The target was a gamma carbonic anhydrase family protein.

Target sequence: MAPNATVVGAVSMGKDSSLWYQAVARGDHDSITIGEGSNIQDGCILHADAGFPVVIGDHVTVGHAAIIHGCEIGDGALIGMGSIVLNGAKIGKNAIIGAGALVTQGTVIPDGMLAVGSPAKVRREVTAEEIKQNHEDALDYIETAREQFGD

Starting minibinder: SNLFEELLSMSDEELREFLEEKFQKALEALKEEGDYERYEEFKKNMEYDINNIIESRNRVRELREAARQ

Backbone model:
């Protein structure tokens, strides 16, 4: 975890997960779970509200400056930089949320779908190539975090 | 990214205006689509969500400023 990342309250981090520079995880009203091998990039804000825990699966990439409120994010998903995901949203396994998208409260983005815009809308299926690349990128972040933070 | 730096550099008022514009567009889209259940829930929580984001951004800004010292 980066030296200037902030963790408050009930936050659990799985093996090889990482919080990067200036990321903030606030589990002060409910829990935050970050799965194995997931990376929470620079400046991300994670906040769990009462009744809305943050549950991030394994090998998820949460892009730079994303804002994640109490939602569920499935394994292998990519949350694009600068996007906002609000309470009760459910992001499926291997889904991609486009950069700057707003996933409104309670929205379900199905497994393997690309959603973009404000409000986020499904545009197409994520390709097998994209899923493979996102997984490889998540693995690269594990190695980079070990080099930078000594994991 | 430029978005991260933009968020850090905004005043509370500027950030609120940015978020309000983005959220209001989404609110109107939900209404136009006839998704009134989501419209009402989003509208109900909108001010709370915006304030929460601003508070957290301010915490990030404080931590980054201290690190630069």
């Amino acid at each position: 975890m980066a030296p200037n990342a902030t963790v408050v309250g009930a936050v659990s981090m799985g093996k090889d997960s990482s919080l990067w520079y200036q990321a903030v995880a606030r589990g002060d009203h409910d829990s935050i779970t970050i799965g194995e091998g997931s990376n929470i990039q620079d400046g991300c804000i994670l906040h769990a509200d009462a009744g809305f825990p943050v549950v991030i699966g394994d090998h998820v990439t949460v892009g730079h400056a994303a804002i994640i409120h109490g939602c569920e994010i499935g394994d292998g998903a990519l949350i694009g930089m600068g996007s906002i995901v609000l309470n009760g949203a459910k992001i499926g396994k291997n889904a991609i949320i486009g950069a700057g998208a707003l996933v409104t409260q309670g929205t379900v983005i199905p497994d393997g779908m690309l959603a973009v815009g404000s409000p986020a809308k499904v545009r197409r299926e994520v390709t097998a190539e994209e899923i493979k690349q996102n997984h490889e990128d998540a693995l690269d972040y594990i190695e980079t975090a070990r080099e930078q933070f000594g994991d | 990214s430029n978005l991260f730096e933009e968020l850090l550099s905004m005043s509370d008022e500027e950030l609120r205006e940015f978020l309000e514009e983005k959220f209001q567009k989404a609110l109107e889209a939900l209404k136009e689509e006839g998704d009134y259940e989501r419209y009402e829930e989003f509208k109900k929580n909108m001010e709370y969500d915006i304030n929460n984001i601003i508070e957290s951004r301010n915490r990030v800004r404080e931590l980054r400023e201290a690190a630069r010292q």

All structures and outcomes described here were computed predictions, with no binding measurements behind them.

The first mutant changed binder lysine 22 to alanine, phenylalanine 42 to leucine, serine 56 to glutamate and arginine 64 to tyrosine. The starting design, which served as the reference, had no reliable placement on the target. The mutant scored below it and was equally hard to place, so no contact explained the result.

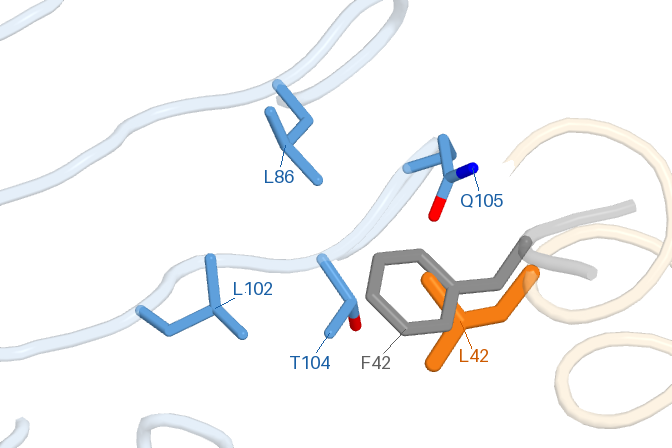
Phenylalanine 42 to leucine, with the old side chain gray, the new one orange, and target Leu86, Leu102, Thr104 and Gln105 blue. These views use one predicted model apiece and draw its polar contacts as dashes; the text follows the consensus of the predictions, so the two can differ.

Again from the unplaced start, leucine 30 was changed to tyrosine, isoleucine 53 to methionine and serine 56 to aspartate. This mutant came out ahead in the prediction and became the reference. Binder Tyr30 hydrogen-bonded to target Thr104 and lay against Pro119, while binder Met53 rested on target Ile67 and Ile84. Binder Asp56 formed a salt bridge with target Arg26, touched Ile45 and hydrogen-bonded to His47 and His69. Matching both a nonpolar patch and a charged site probably helped define the placement.

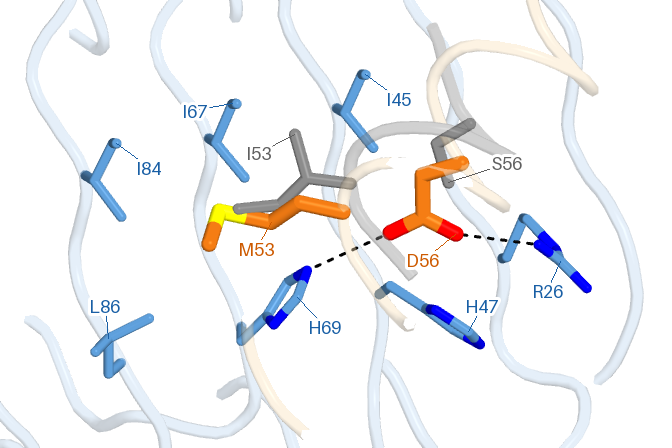
Serine 56 to aspartate and isoleucine 53 to methionine, with target Arg26, His47, Ile67, His69 and Ile84.

Next came phenylalanine 4 to tyrosine, alanine 26 to isoleucine, glutamate 33 to alanine and leucine 63 to glutamate. On the target, the old residues had touched Gln22 and Gly43, Pro119, Lys121, and Thr6, respectively. The mutant scored far below the reference and lost its defined placement. Removing the salt bridge to target Lys121 or crowding Pro119 could have contributed.

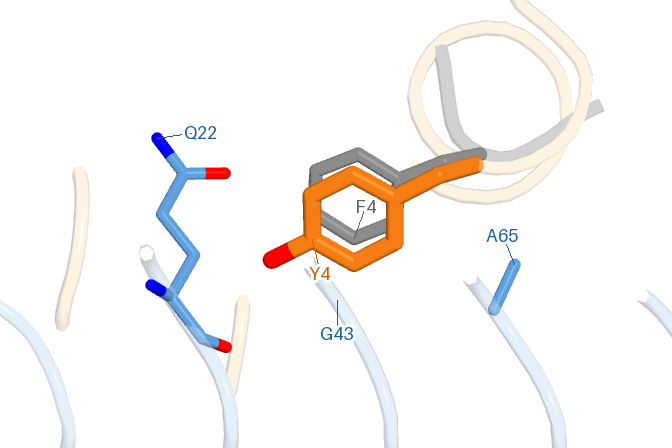
Phenylalanine 4 to tyrosine, overlaid on the reference pose, with target Gln22, Gly43 and Ala65.

Another mutant combined leucine 8 to glutamine, arginine 38 to serine, methionine 53 to tyrosine and glutamate 55 to valine. Binder Arg38 had hydrogen-bonded to target Thr104, Gln105 and Thr107, and binder Met53 had covered the isoleucine pair; the others made little or no contact. The set was expected to hurt. No dependable complex emerged, perhaps because serine was too short for those bonds or tyrosine fitted less well than flexible methionine.

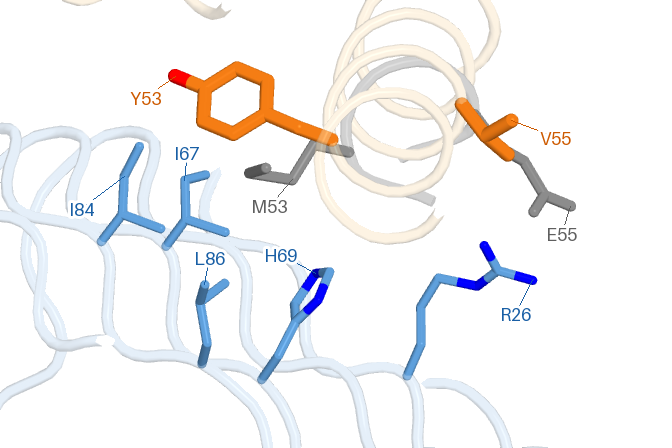
Methionine 53 to tyrosine and glutamate 55 to valine, with target Arg26, Ile67, His69 and Ile84.

Leucine 3 to serine, lysine 22 to methionine, arginine 38 to leucine and glutamate 55 to tyrosine followed. Binder Leu3 had touched target Gly82. Binder Lys22 had lain across target Ile84 and Leu102, hydrogen-bonding to the Gly100 backbone. The prediction put this mutant far behind, with no settled placement. Methionine and leucine could not reproduce the side-chain hydrogen bonds of lysine and arginine, a plausible cause.

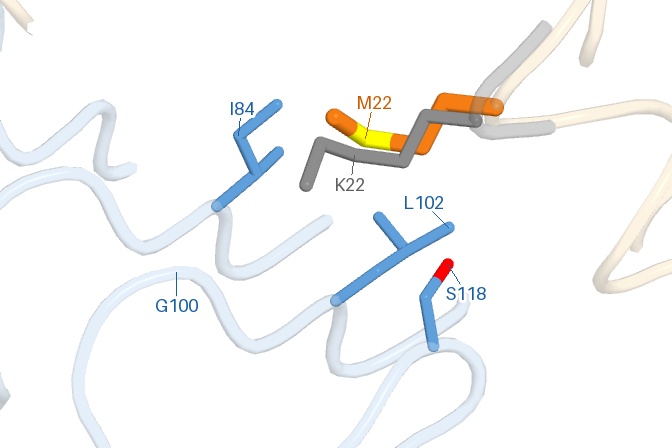
Lysine 22 to methionine, with target Ile84, Gly100, Leu102 and Ser118.

The sixth mutant changed glutamate 41 to isoleucine, phenylalanine 42 to leucine and arginine 64 to tyrosine. The glutamate's backbone had bonded to target Gln105, the phenylalanine had covered target Leu102, Thr104 and Gln105, and the arginine had touched target Gln22. Scoring far above the reference, this mutant replaced it. Binder Ile41, Leu42 and Tyr64 rested against target Gln105, Thr104 and Gln22, respectively, and binder Met53 gained contact with target His69. Aliphatic side chains may have fitted the target loop around Gln105 better. Leucine 42 had also appeared in the first mutant, however, so it did not guarantee a gain.

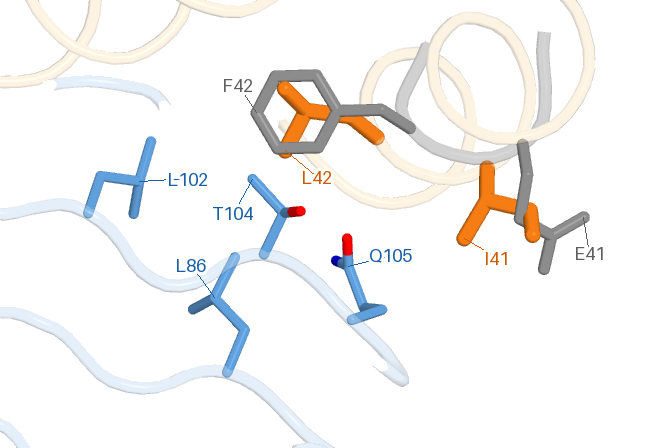
Phenylalanine 42 to leucine and glutamate 41 to isoleucine, with target Leu102, Thr104 and Gln105.

Lysine 25 to glutamine, arginine 38 to glutamine and arginine 59 to isoleucine were then combined. Binder Lys25 had grazed target Ser118 and Pro119, binder Arg38 had bonded to target Gln105 and Thr107, and binder Arg59 had sat near the similarly charged target Arg26. The mutant came out about level and was not kept. Binder Gln38 retained only the Gln105 backbone bond, a loss that may have offset relief from charge repulsion.

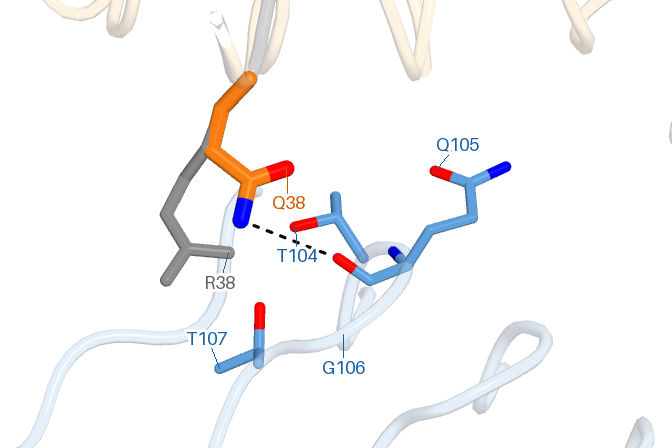
Arginine 38 to glutamine, with target Thr104, Gln105, Gly106 and Thr107.

The next changes were arginine 38 to leucine, isoleucine 41 to leucine, arginine 59 to tryptophan and valine 60 to histidine. The first two positions had contacted target Gln105, the third had neighboured Arg26, and the fourth had touched Ile45. Together they were expected to hurt greatly. Binder Trp59 reached target Val8, Val24 and Arg26, and binder His60 bonded to the target Gln22 backbone. These added contacts apparently did not compensate for lost hydrogen bonds at binder position 38 and looser packing at 41.

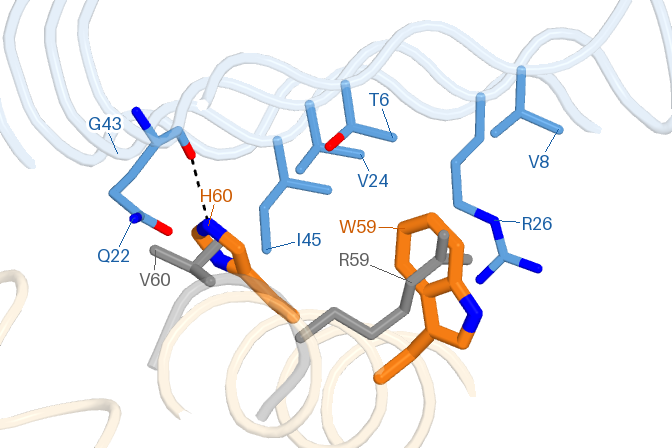
Valine 60 to histidine and arginine 59 to tryptophan, with target Val8, Gln22, Val24, Arg26 and Ile45.

The ninth mutant carried phenylalanine 4 to leucine, asparagine 51 to aspartate, asparagine 52 to glutamine and arginine 59 to isoleucine. Binder Phe4 had touched target Asp42, Gly43 and Ala65. Binder Asn51 had no steady partner, Asn52 met target His47, and Arg59 still faced target Arg26. The mutant came out ahead and became the reference. Binder Leu4 kept the phenylalanine's contacts, Gln52 hydrogen-bonded to target Asp49, and Ile59 lay against target Arg26. The longer amide and the removal of a repelling charge probably helped, although neither was tested alone.

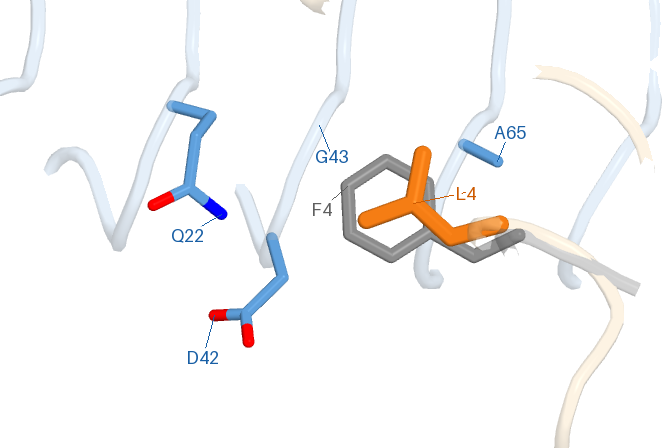
Phenylalanine 4 to leucine, with target Gln22, Asp42, Gly43 and Ala65.

Lysine 22 to glutamate was tried with leucine 42 to tyrosine and asparagine 45 to arginine. The lysine had bonded to target Gly100, the leucine had touched Thr104, and the asparagine had brushed Gln105. This mutant scored far below the reference and could not be placed reliably. A carboxylate cannot donate a hydrogen bond to a backbone carbonyl, which may have been part of the cost.

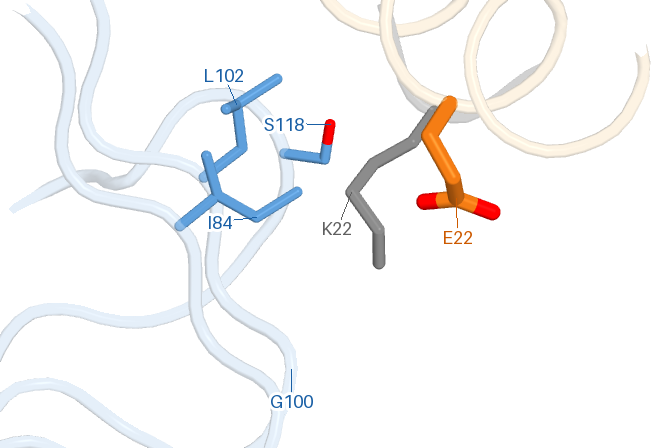
Lysine 22 to glutamate, with target Ile84, Gly100, Leu102 and Ser118.

In the binder's second helix, leucine 19 was changed to isoleucine, phenylalanine 23 to tyrosine, alanine 29 to glutamate and glutamate 33 to aspartate. Their respective target partners had been Ile84 (lightly), Leu86 and Leu102, Pro119, and Lys121. The prediction was essentially unchanged, and the reference stayed. Those contacts survived, and binder Glu29 added a salt bridge to target Lys121, possibly balanced by binder Lys22 losing its nonpolar contacts.

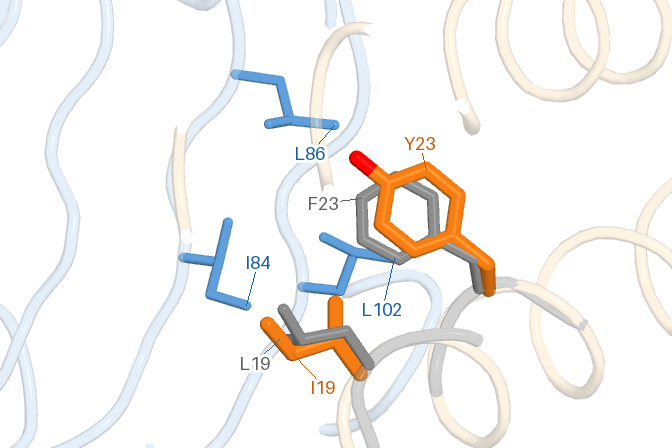
Phenylalanine 23 to tyrosine and leucine 19 to isoleucine, with target Ile84, Leu86 and Leu102.

The twelfth mutant changed lysine 22 to arginine, asparagine 45 to valine and leucine 63 to tyrosine, at positions facing target Gly100, Gln105 and Gln22. It fell far behind in the prediction, and its placement became uncertain. Keeping the positive charge did not suffice in this combination, perhaps because arginine's broader end fitted poorly.

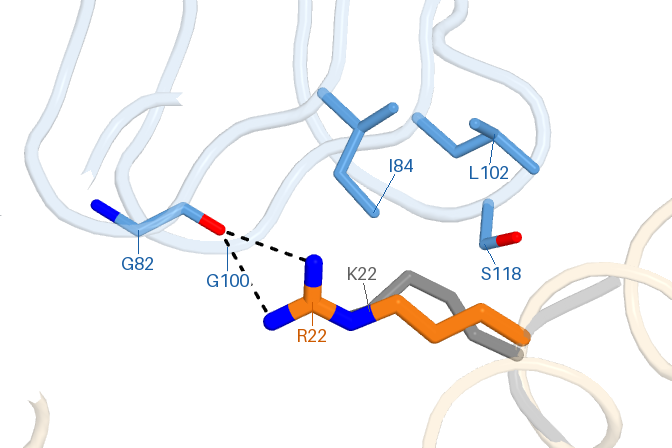
Lysine 22 to arginine, with target Gly82, Ile84, Gly100, Leu102 and Ser118.

Leucine 3 to phenylalanine, phenylalanine 23 to aspartate, leucine 42 to alanine and glutamine 52 to glutamate came next. The old residues had contacted target Met81, Leu86 and Leu102, Thr104, and Asp49, respectively. These changes were expected to hurt badly, and no clear complex was modelled. Likely liabilities were a charge against the target's leucines and another acid beside its Asp49.

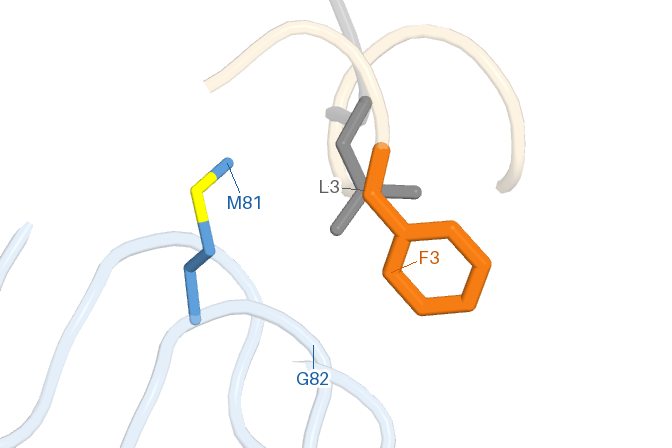
Leucine 3 to phenylalanine, overlaid on the reference pose, with target Met81 and Gly82.

A further mutant changed alanine 26 to leucine, asparagine 45 to aspartate and tyrosine 64 to lysine, replacing residues beside target Pro119, Gln105 and Gln22. It scored far below the reference and lacked a trustworthy placement. As with isoleucine earlier, a larger residue at binder position 26 may have pushed the helix away from the proline.

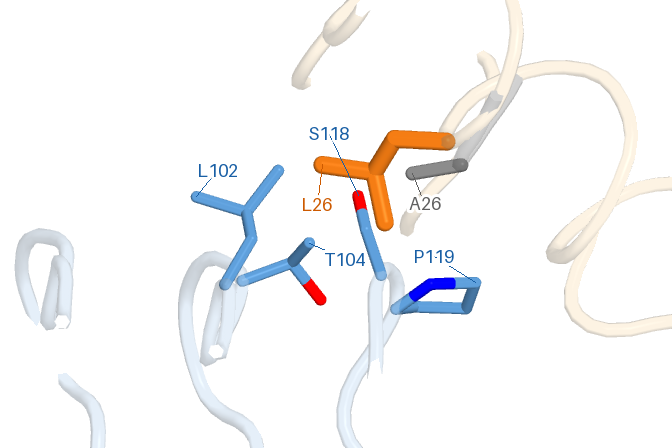
Alanine 26 to leucine, overlaid on the reference pose, with target Leu102, Thr104, Ser118 and Pro119.

Leucine 3 to tyrosine was combined with methionine 53 to glutamate and leucine 63 to serine. The leucines had touched target Met81 and Gln22, and the methionine had covered target Ile67, His69 and Ile84. The mutant came out far behind. It remained docked, with binder Tyr3 bonded to the target Gly82 backbone, but binder Glu53 lay on the two isoleucines. Burying a charge there was probably costly.

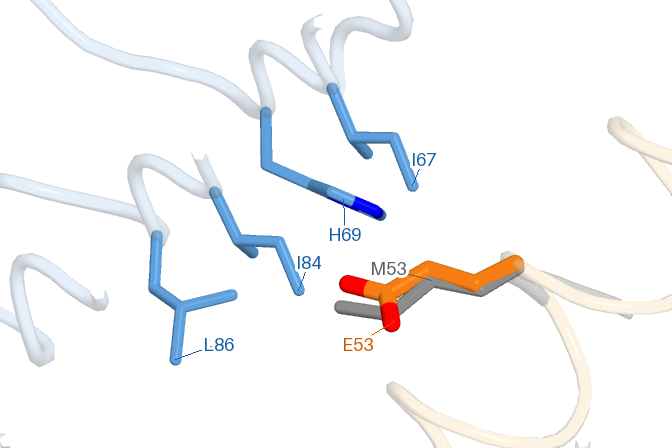
Methionine 53 to glutamate, with target Ile67, His69, Ile84 and Leu86.

Lysine 22 to tyrosine, glutamate 33 to tyrosine and asparagine 45 to serine replaced the binder's partners for target Gly100, Lys121 and, marginally, Gln105. The result scored far below the reference, with no convincing placement. Loss of the lysine's hydrogen bond and the glutamate's salt bridge offered a likely explanation.

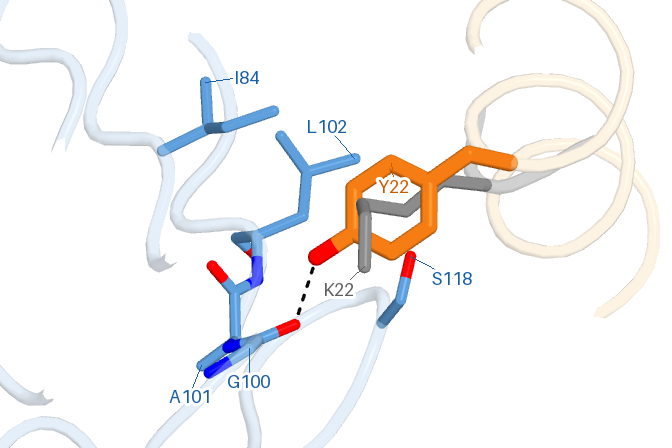
Lysine 22 to tyrosine, with target Ile84, Gly100, Ala101, Leu102 and Ser118.

The best design overall was the ninth mutant, which included the changes of the second and sixth. It scored far above the start and had a confidently predicted interface.

Final sequence: SNLLEELLSMSDEELREFLEEKFQKALEAYKEEGDYERYEILKKNMEYDIDQMIEDRNIVRELYEAARQ

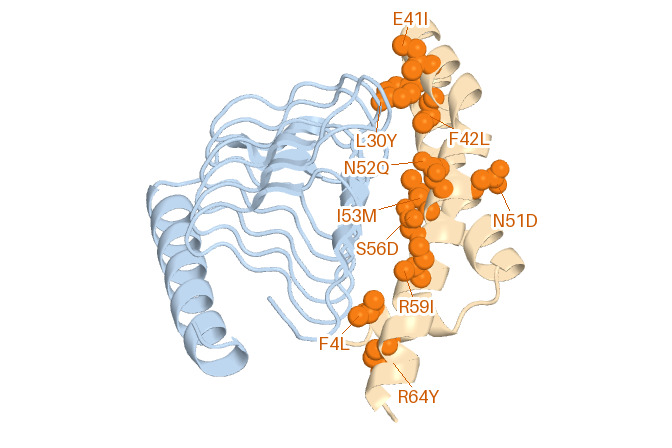
The final complex, with the target pale blue, the binder pale orange and side chains differing from the start as orange spheres.

The predictions favored an interface carried mainly by the binder's second and third helices. Nonpolar target patches suited nonpolar partners: binder Met53 on target Ile67 and Ile84, binder Phe23 on target Leu86 and Leu102, and binder Val60 on target Val24 and Ile45. Target Pro119 accommodated small Ala26 and aromatic Tyr30 from the binder. Aliphatic residues suited binder positions 3, 4, 41, 42 and 59, while binder Leu63 and Tyr64 covered target Gln22.

The favored polar pairings were binder Lys22 with the target Gly100 backbone, an acid at 33 with target Lys121, Asp56 with target Arg26 and His47, Gln52 with target Asp49, and a hydrogen-bond donor at 38 with the target loop around Gln105. The predictions disfavored mutants that replaced binder Lys22, enlarged Ala26, or put acids at positions 23 or 53. Because every mutant carried several changes, these preferences remained inferences from combinations.